# Side-chain replacements in a nanobody against FlhE

The starting design was a 112-residue nanobody directed at the flagellar protein FlhE from Halomonadaceae. Residues are numbered sequentially along each chain, not by an antibody scheme. Every structure and outcome here was computed, and none was measured in an experiment.

Target sequence: MLSWLLRGRLLLSPVLLTGCLLAGLTGNAQATPGSWSSQIPGLMVAMSDRASASQNATPPAAANNVESAQLGRIHWQFQYPPGALLNAWLCHPEQCVALTGMRGTTTALAGFAADAPLHFRFALRPGQRPVRVQGLQMIVNYQ

Starting nanobody: EVQLVESGGGLVQAGGSLRLSCVASGIIPSKRSIAWYRQPPGNERDWVATIRGSTTRYADSVKGRFTVSRDNAKNTLYLQMNSLEPEDTATYYCWDMRNDIWGQGTLVTVSS

Folding the sequences together gives this model.
Amino acid sequence: MLSWLLRGRLLLSPVLLTGCLLAGLTGNAQATPGSWSSQIPGLMVAMSDRASASQNATPPAAANNVESAQLGRIHWQFQYPPGALLNAWLCHPEQCVALTGMRGTTTALAGFAADAPLHFRFALRPGQRPVRVQGLQMIVNYQ
Amino acid sequence: EVQLVESGGGLVQAGGSLRLSCVASGIIPSKRSIAWYRQPPGNERDWVATIRGSTTRYADSVKGRFTVSRDNAKNTLYLQMNSLEPEDTATYYCWDMRNDIWGQGTLVTVSS
Repeated sequence: MLSWLLRGRLLLSPVLLTGCLLAGLTGNAQATPGSWSSQIPGLMVAMSDRASASQNATPPAAANNVESAQLGRIHWQFQYPPGALLNAWLCHPEQCVALTGMRGTTTALAGFAADAPLHFRFALRPGQRPVRVQGLQMIVNYQ
Repeated sequence: EVQLVESGGGLVQAGGSLRLSCVASGIIPSKRSIAWYRQPPGNERDWVATIRGSTTRYADSVKGRFTVSRDNAKNTLYLQMNSLEPEDTATYYCWDMRNDIWGQGTLVTVSS
């Protein structure tokens, strides 16, 4: 009776705990966090049926370890006249994400390659007059 | 400064295959993201595929037909294109994402 209870408890407890600890240690050794920022020239947005693209924001040469990193949180902002209605996106080469408002943060590109340039796209809502978008900025975290 | 030169484009019948090459003038780190893009006549450049280390990613329109690979000893990337369709007609570019460097492009024409 005593030998059966000890065997059952020993098999379940020590092996599972050891396995979890080893997995947790390997997950933390690969990331080297960093950030970079960019200011992008303004652009005229004149079309509603297709987007106007900003110039690329490319990681600067001084951005350490960006080739081995993944995107994290991105802080973004731009400005356009009050009352204008635009659709806006932040684009990685492989995917764009919709933006709401004139400033915010997004993690929707998290896990994508961090060595790629990013840019904004804008389109007029139907019936809007052409509008200039200015003050394009981003802060890009990577890990 | 690295330069990229594409080659291997040409005229091919629908259902055919081509292999494009992108030769770099210098060493490209194996973890550097390099992409293939294409520009159909009169249209914007479209993303086709990306390679970063051993990881590859593809646009939905080319999955299962196109394969990207790298030969680090030759500083060369390849795009193997199978089951080509007339809609694949474009100028194909390779792009070093980190340095924002494009090649000059190679024209692929797929006839029906």

The nanobody sat mostly on FlhE loops. In CDR3, Trp95 and Met97 lay against target Pro93, Ala116 and Pro117, while Arg98 hydrogen-bonded to the backbone of target Pro59 and Pro60 and paired with Glu67. In CDR2, Arg52 bonded to the backbone around target Glu67, and Thr50 and Arg57 engaged target Glu94. Ser33 of CDR1 bonded to target Asp115. From the framework, Tyr37 reached target Pro93, Trp47 rested on Glu94, and Glu44 paired with Arg121.

## R52K + M97W + N99R

R52K + M97W + N99R was predicted to boost binding greatly and became the current lead. In CDR3, Met97 had touched only target Pro93 and Ala116. Trp97 also covered His92, Glu94, Asp115 and Pro117, and hydrogen-bonded to Asp115. A broad indole ring plausibly suits this proline-containing surface.

In CDR2, Lys52 kept Arg52's bond to the target Glu67 backbone, gave up its other contacts and formed a salt bridge with Asp115. Binder position 99 made no lasting contact before or after. Ser33 lost its bonds to target Asp115, and Arg98 its bond to Pro60. The gain could not be assigned to any one replacement.

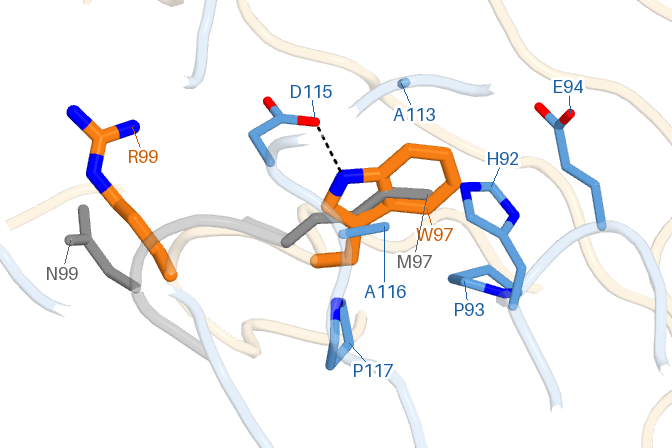
M97W and N99R near target Pro93, Asp115 and Pro117, with old side chains gray, new ones orange and target residues blue. The close-ups each come from a single predicted structure, whose polar contacts are dashed; a bond that most other predictions lack is treated as absent in the text.

## R32H + S33N + T50S + R57S

R32H + S33N + T50S + R57S came out far behind the current lead in the prediction. No reliable pose emerged, so only the earlier contacts offered clues. Binder Arg32 in CDR1 had formed a salt bridge with target Glu67, and Arg57 with Glu94, which Thr50 also bonded. Ser33 had only grazed the target. Removing positive charge opposite both glutamates probably contributed.

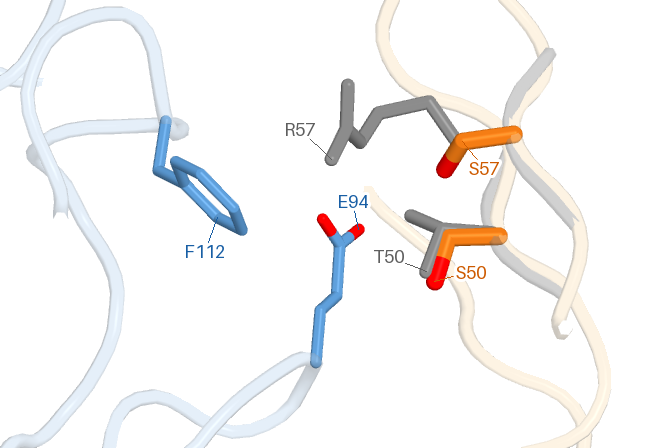
R57S and T50S, laid onto the earlier pose, near target Glu94 and Phe112.

## R32H + I34M + K52R + W97Q

With R32H + I34M + K52R + W97Q, the nanobody was expected to be a much weaker binder. Its placement was uncertain. Glutamine lacks the ring that Trp97 had spread over target Pro93 and Pro117, and histidine, mostly uncharged, is a poor substitute for Arg32 opposite target Glu67. Binder Ile34 had made no stable contact, and Arg52 merely restored the starting residue.

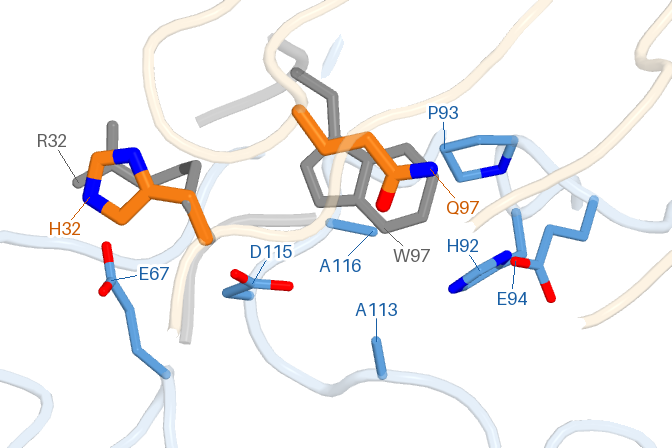
W97Q and R32H, laid onto the earlier pose, near target Glu67, Pro93 and Asp115.

## T50N + K52N

The CDR2 pair T50N + K52N was predicted to diminish binding. Asn50 did not keep Thr50's hydrogen bond to target Glu94. Asn52 still bonded to the Glu67 backbone but, being neutral, lost the salt bridge with Asp115. Binder Tyr37 and Trp95 also let go of target Pro93, and Arg57 stopped resting on Glu94. New hydrogen bonds from binder Ser33 and Arg98 apparently did not compensate.

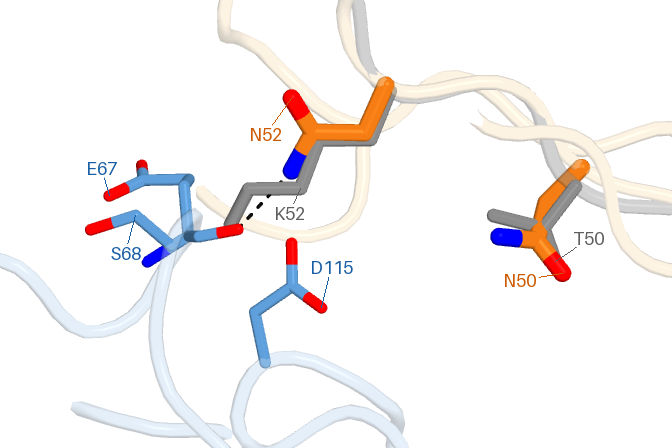
K52N and T50N near target Glu67, Ser68 and Asp115, with the old binder laid onto the new pose.

## S33R + W95M

S33R + W95M was predicted to be beneficial, and this variant took over as the current lead. Where Ser33 had hardly reached target Asp115, Arg33 formed a salt bridge with it. In CDR3, the slimmer Met95 kept Trp95's contact with target Pro117 but left Pro93.

The pose shifted. Binder Arg32 settled against target Glu67, and Glu44 traded target Arg121 for Ala53. The hydrogen bonds from binder Tyr37 and Thr50 disappeared. The added charge, the new seating or both may have produced the gain.

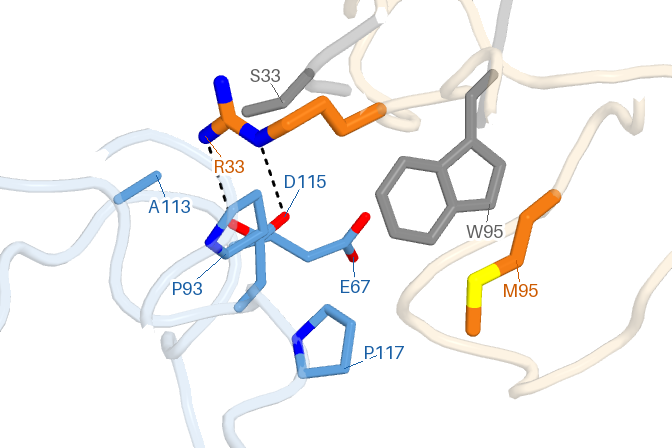
S33R and W95M near target Pro93, Asp115 and Pro117.

## R32K + R98D + D100N

R32K + R98D + D100N was predicted to bind far worse, and no dependable pose was found. Binder Arg98 had bonded to the backbone of target Pro59, Pro60, Ala61 and Ala63 while lying against Val66 and Glu67. Aspartate cannot donate such bonds and would bring negative charge near Glu67, making it the likeliest cause. Lys32 kept the charge that had faced target Glu67, and Asn100 resembled the aspartate that had touched Thr58.

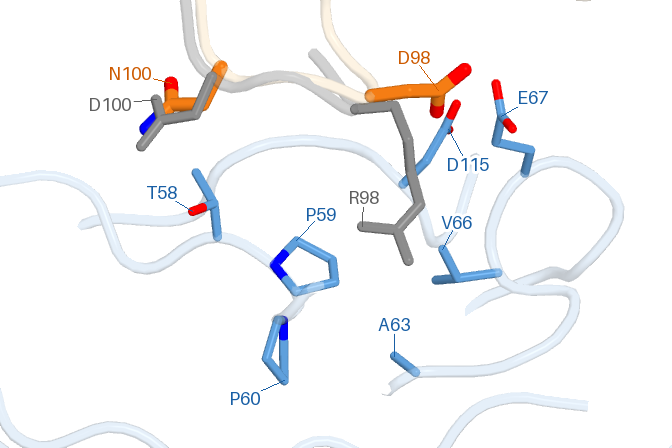
R98D and D100N, laid onto the earlier pose, near target Thr58, Pro59, Pro60 and Glu67.

## K31S + R33S + R57K + D100N

K31S + R33S + R57K + D100N came out ahead in the prediction and became the current lead. Ser33 replaced the arginine's salt bridge to target Asp115 with a hydrogen bond, while binder Lys52 regained its own salt bridge there. The two positive side chains may have been competing for that carboxylate.

Lys57 preserved the ion pair with target Glu94 and also lay against it. Ser31 only brushed target Glu67, as the lysine had, and Asn100 kept the contact with Thr58. Arg33 was evidently not required for a favorable prediction.

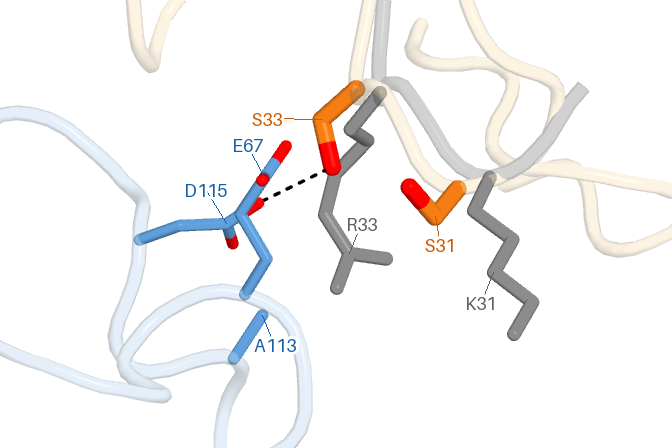
R33S and K31S near target Glu67, Ala113 and Asp115.

## M95W + R98K + R99N

The CDR3 combination M95W + R98K + R99N was predicted to be strongly deleterious. It yielded no trustworthy pose. Lysine kept the charge of binder Arg98 but lacks the branched guanidinium group that had bonded along the target's Pro59 to Ala63 loop, so charge alone may not suffice. The other replacements restored starting residues, at position 95 beside target Pro117 and at position 99, which had no stable contact.

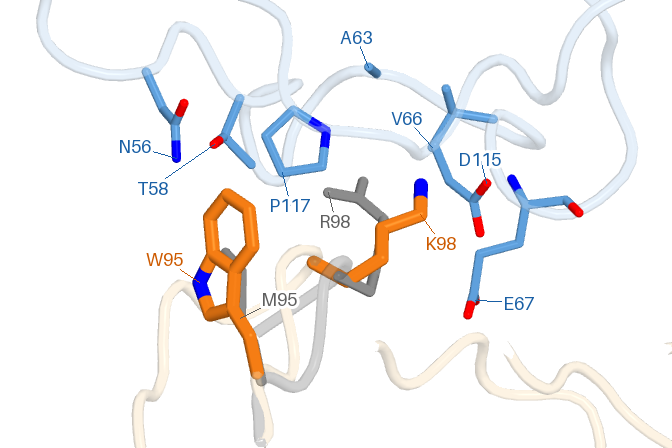
R98K and M95W, laid onto the earlier pose, near target Ala63, Val66, Glu67 and Pro117.

## R32Y + S33K + N100K

For R32Y + S33K + N100K, the prediction was much weaker binding. The nanobody could not be placed with confidence. Tyr32 could not reproduce the salt bridge to target Glu67, and the new lysines replaced small residues touching target Asp115 and Thr58. Since arginine had been tolerated at binder position 33, the lost charge at 32 seemed a likelier explanation than bulk at 33.

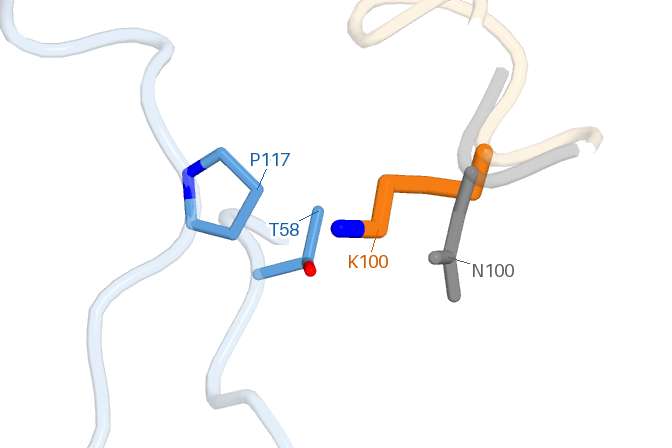
N100K, laid onto the earlier pose, near target Thr58 and Pro117.

## S31Y + W97L + N100D

S31Y + W97L + N100D fell far behind in the prediction, without a credible pose. Leucine is hydrophobic but probably too small to span target Pro93, Asp115, Ala116 and Pro117 as Trp97 had. Aspartate at binder position 100 had been tolerated in earlier leads. Ser31 had scarcely touched target Glu67, though a bulky tyrosine there could also have interfered.

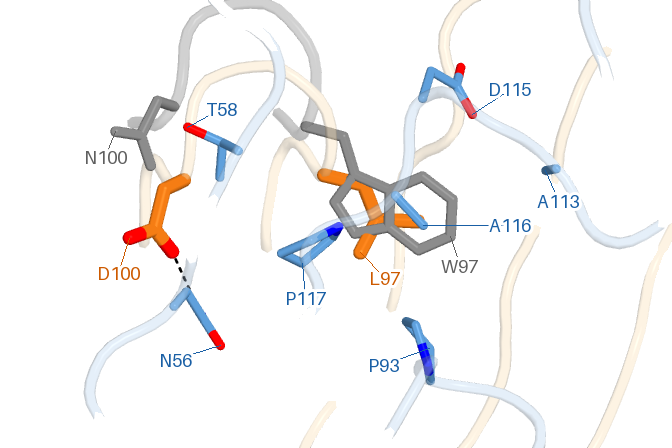
W97L and N100D near target Thr58, Pro93, Asp115 and Pro117.

## R32Y + S33E + N100Y

R32Y + S33E + N100Y was expected to be a far weaker binder. Its pose was unresolved. The variant removed the positive charge facing target Glu67 and put a glutamate where Ser33 had bonded to Asp115, inviting repulsion. The effect of a large ring beside target Thr58 could not be separated from these changes.

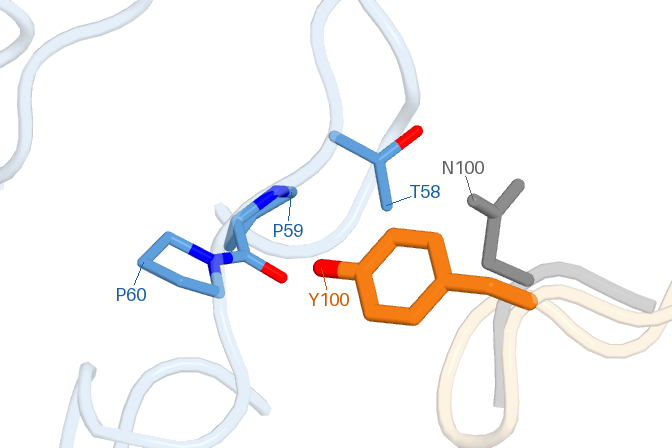
N100Y, laid onto the earlier pose, near target Thr58, Pro59 and Pro60.

## M95L + R98Y

M95L + R98Y was predicted to diminish binding sharply. The modelled complex showed what was lost in CDR3. Of Arg98's contacts, Tyr98 kept only a bond to the target Ala61 backbone and packing against Val66. Leu95 only skimmed target Pro117, on which methionine had rested. The thinner hydrogen bonding probably mattered, although both positions lost contact.

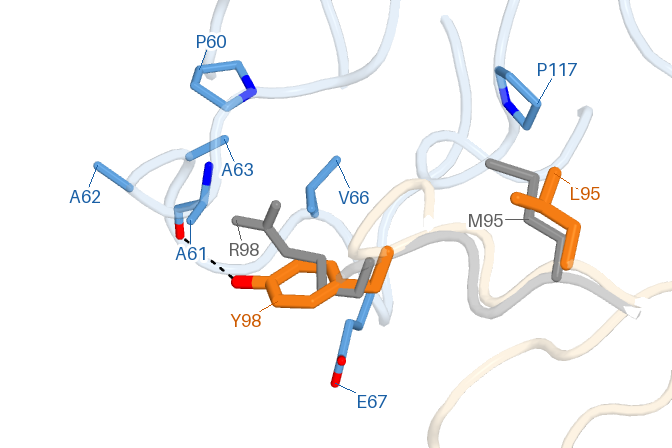
R98Y and M95L near target Ala61, Val66, Glu67 and Pro117.

## R32N + K57R + M95W + W97R

R32N + K57R + M95W + W97R was predicted to bind much worse. No firm pose was obtained. Asn32 removed the charge opposite target Glu67, and Arg97 put a flexible, charged chain where a ring had covered target Pro93 and Pro117. These were the more plausible causes, because binder Arg57 and Trp95 had both appeared in earlier leads.

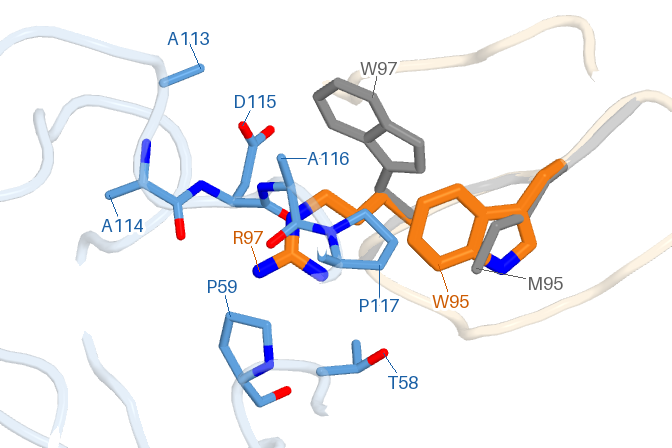
W97R and M95W, laid onto the earlier pose, near target Asp115, Ala116 and Pro117.

## S33Y + W97K + R98H

The prediction for S33Y + W97K + R98H was strongly deleterious, and the placement was unreliable. Lys97 lacked tryptophan's flat surface for the target prolines, and His98 was probably too short to bond along the target loop as arginine had. Tyr33 also replaced the serine that had bonded to target Asp115.

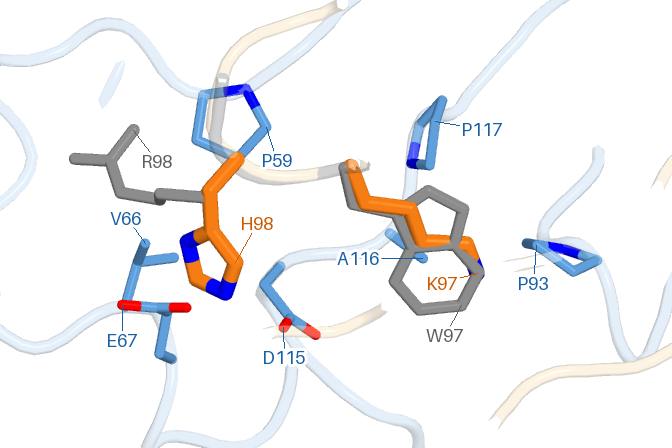
R98H and W97K, laid onto the earlier pose, near target Pro59, Glu67, Pro93 and Asp115.

## S33A + W97F + R98G + N100D

S33A + W97F + R98G + N100D came out far behind in the prediction. It too lacked a convincing pose. Gly98 removed the side chain that had gripped the target's Pro59 to Ala63 loop, and Ala33 lost the hydroxyl facing Asp115. Asp100 restored the starting residue beside target Thr58. Amid these changes, it remained unclear whether phenylalanine could stand in for binder Trp97.

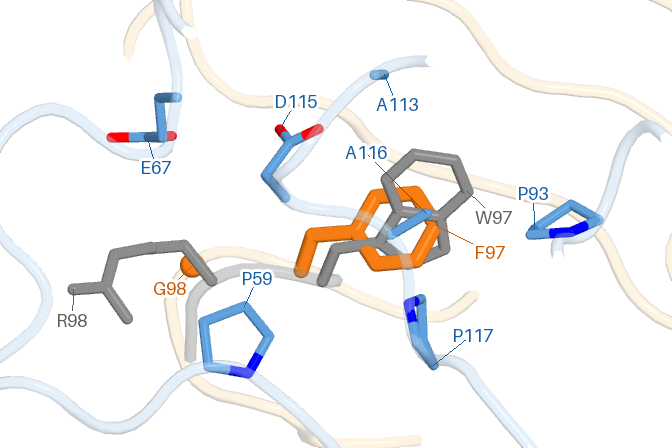
W97F and R98G, laid onto the earlier pose, near target Pro59, Glu67, Pro93 and Asp115.

## The final design and what FlhE favors

The best design overall was the lead produced by K31S + R33S + R57K + D100N. Relative to the start it carried K31S + R52K + R57K + W95M + M97W + N99R + D100N. It was predicted to bind far better, with a confidently modelled interface.

Final nanobody: EVQLVESGGGLVQAGGSLRLSCVASGIIPSSRSIAWYRQPPGNERDWVATIKGSTTKYADSVKGRFTVSRDNAKNTLYLQMNSLEPEDTATYYCMDWRRNIWGQGTLVTVSS

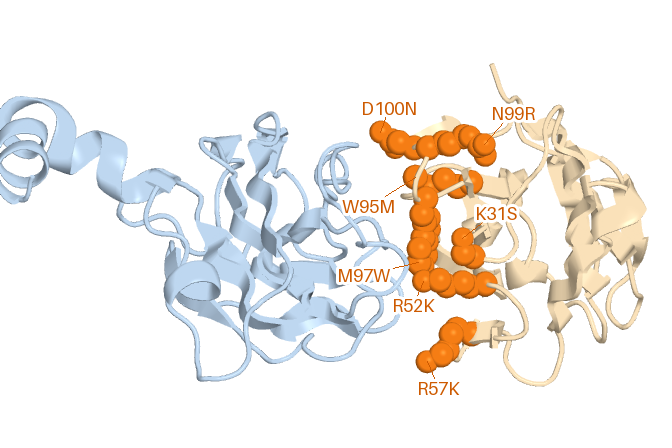
The whole final complex, with the target pale blue, the binder pale orange and side chains that differ from the start as orange spheres.

The predictions favored positive binder residues facing the target's acidic loops: Arg32 at Glu67, Lys52 at Asp115 and Lys57 at Glu94, where arginine also served. Ser33 supplied a small hydrogen-bond donor beside Asp115. At the framework edge, binder Gly42 and Asn43 bonded to target Arg50, Glu44 met Ala53, Asp46 paired with Arg121, and Trp47 covered Pro93 and Glu94. None of these framework positions was varied.

In CDR3, the predictions favored the broad ring of Trp97 across target Pro93 and Asp115 to Pro117, with Met95 beside it on Pro117. They also favored the long, branched Arg98 along the backbone from target Pro59 to Ala63.

Every variant that replaced binder Arg32, Trp97 or Arg98 was predicted to bind far worse, although none was replaced alone. The predictions therefore favor keeping all three, and argue against acidic side chains facing target Glu67 or Asp115 and against stripping charge from CDR2.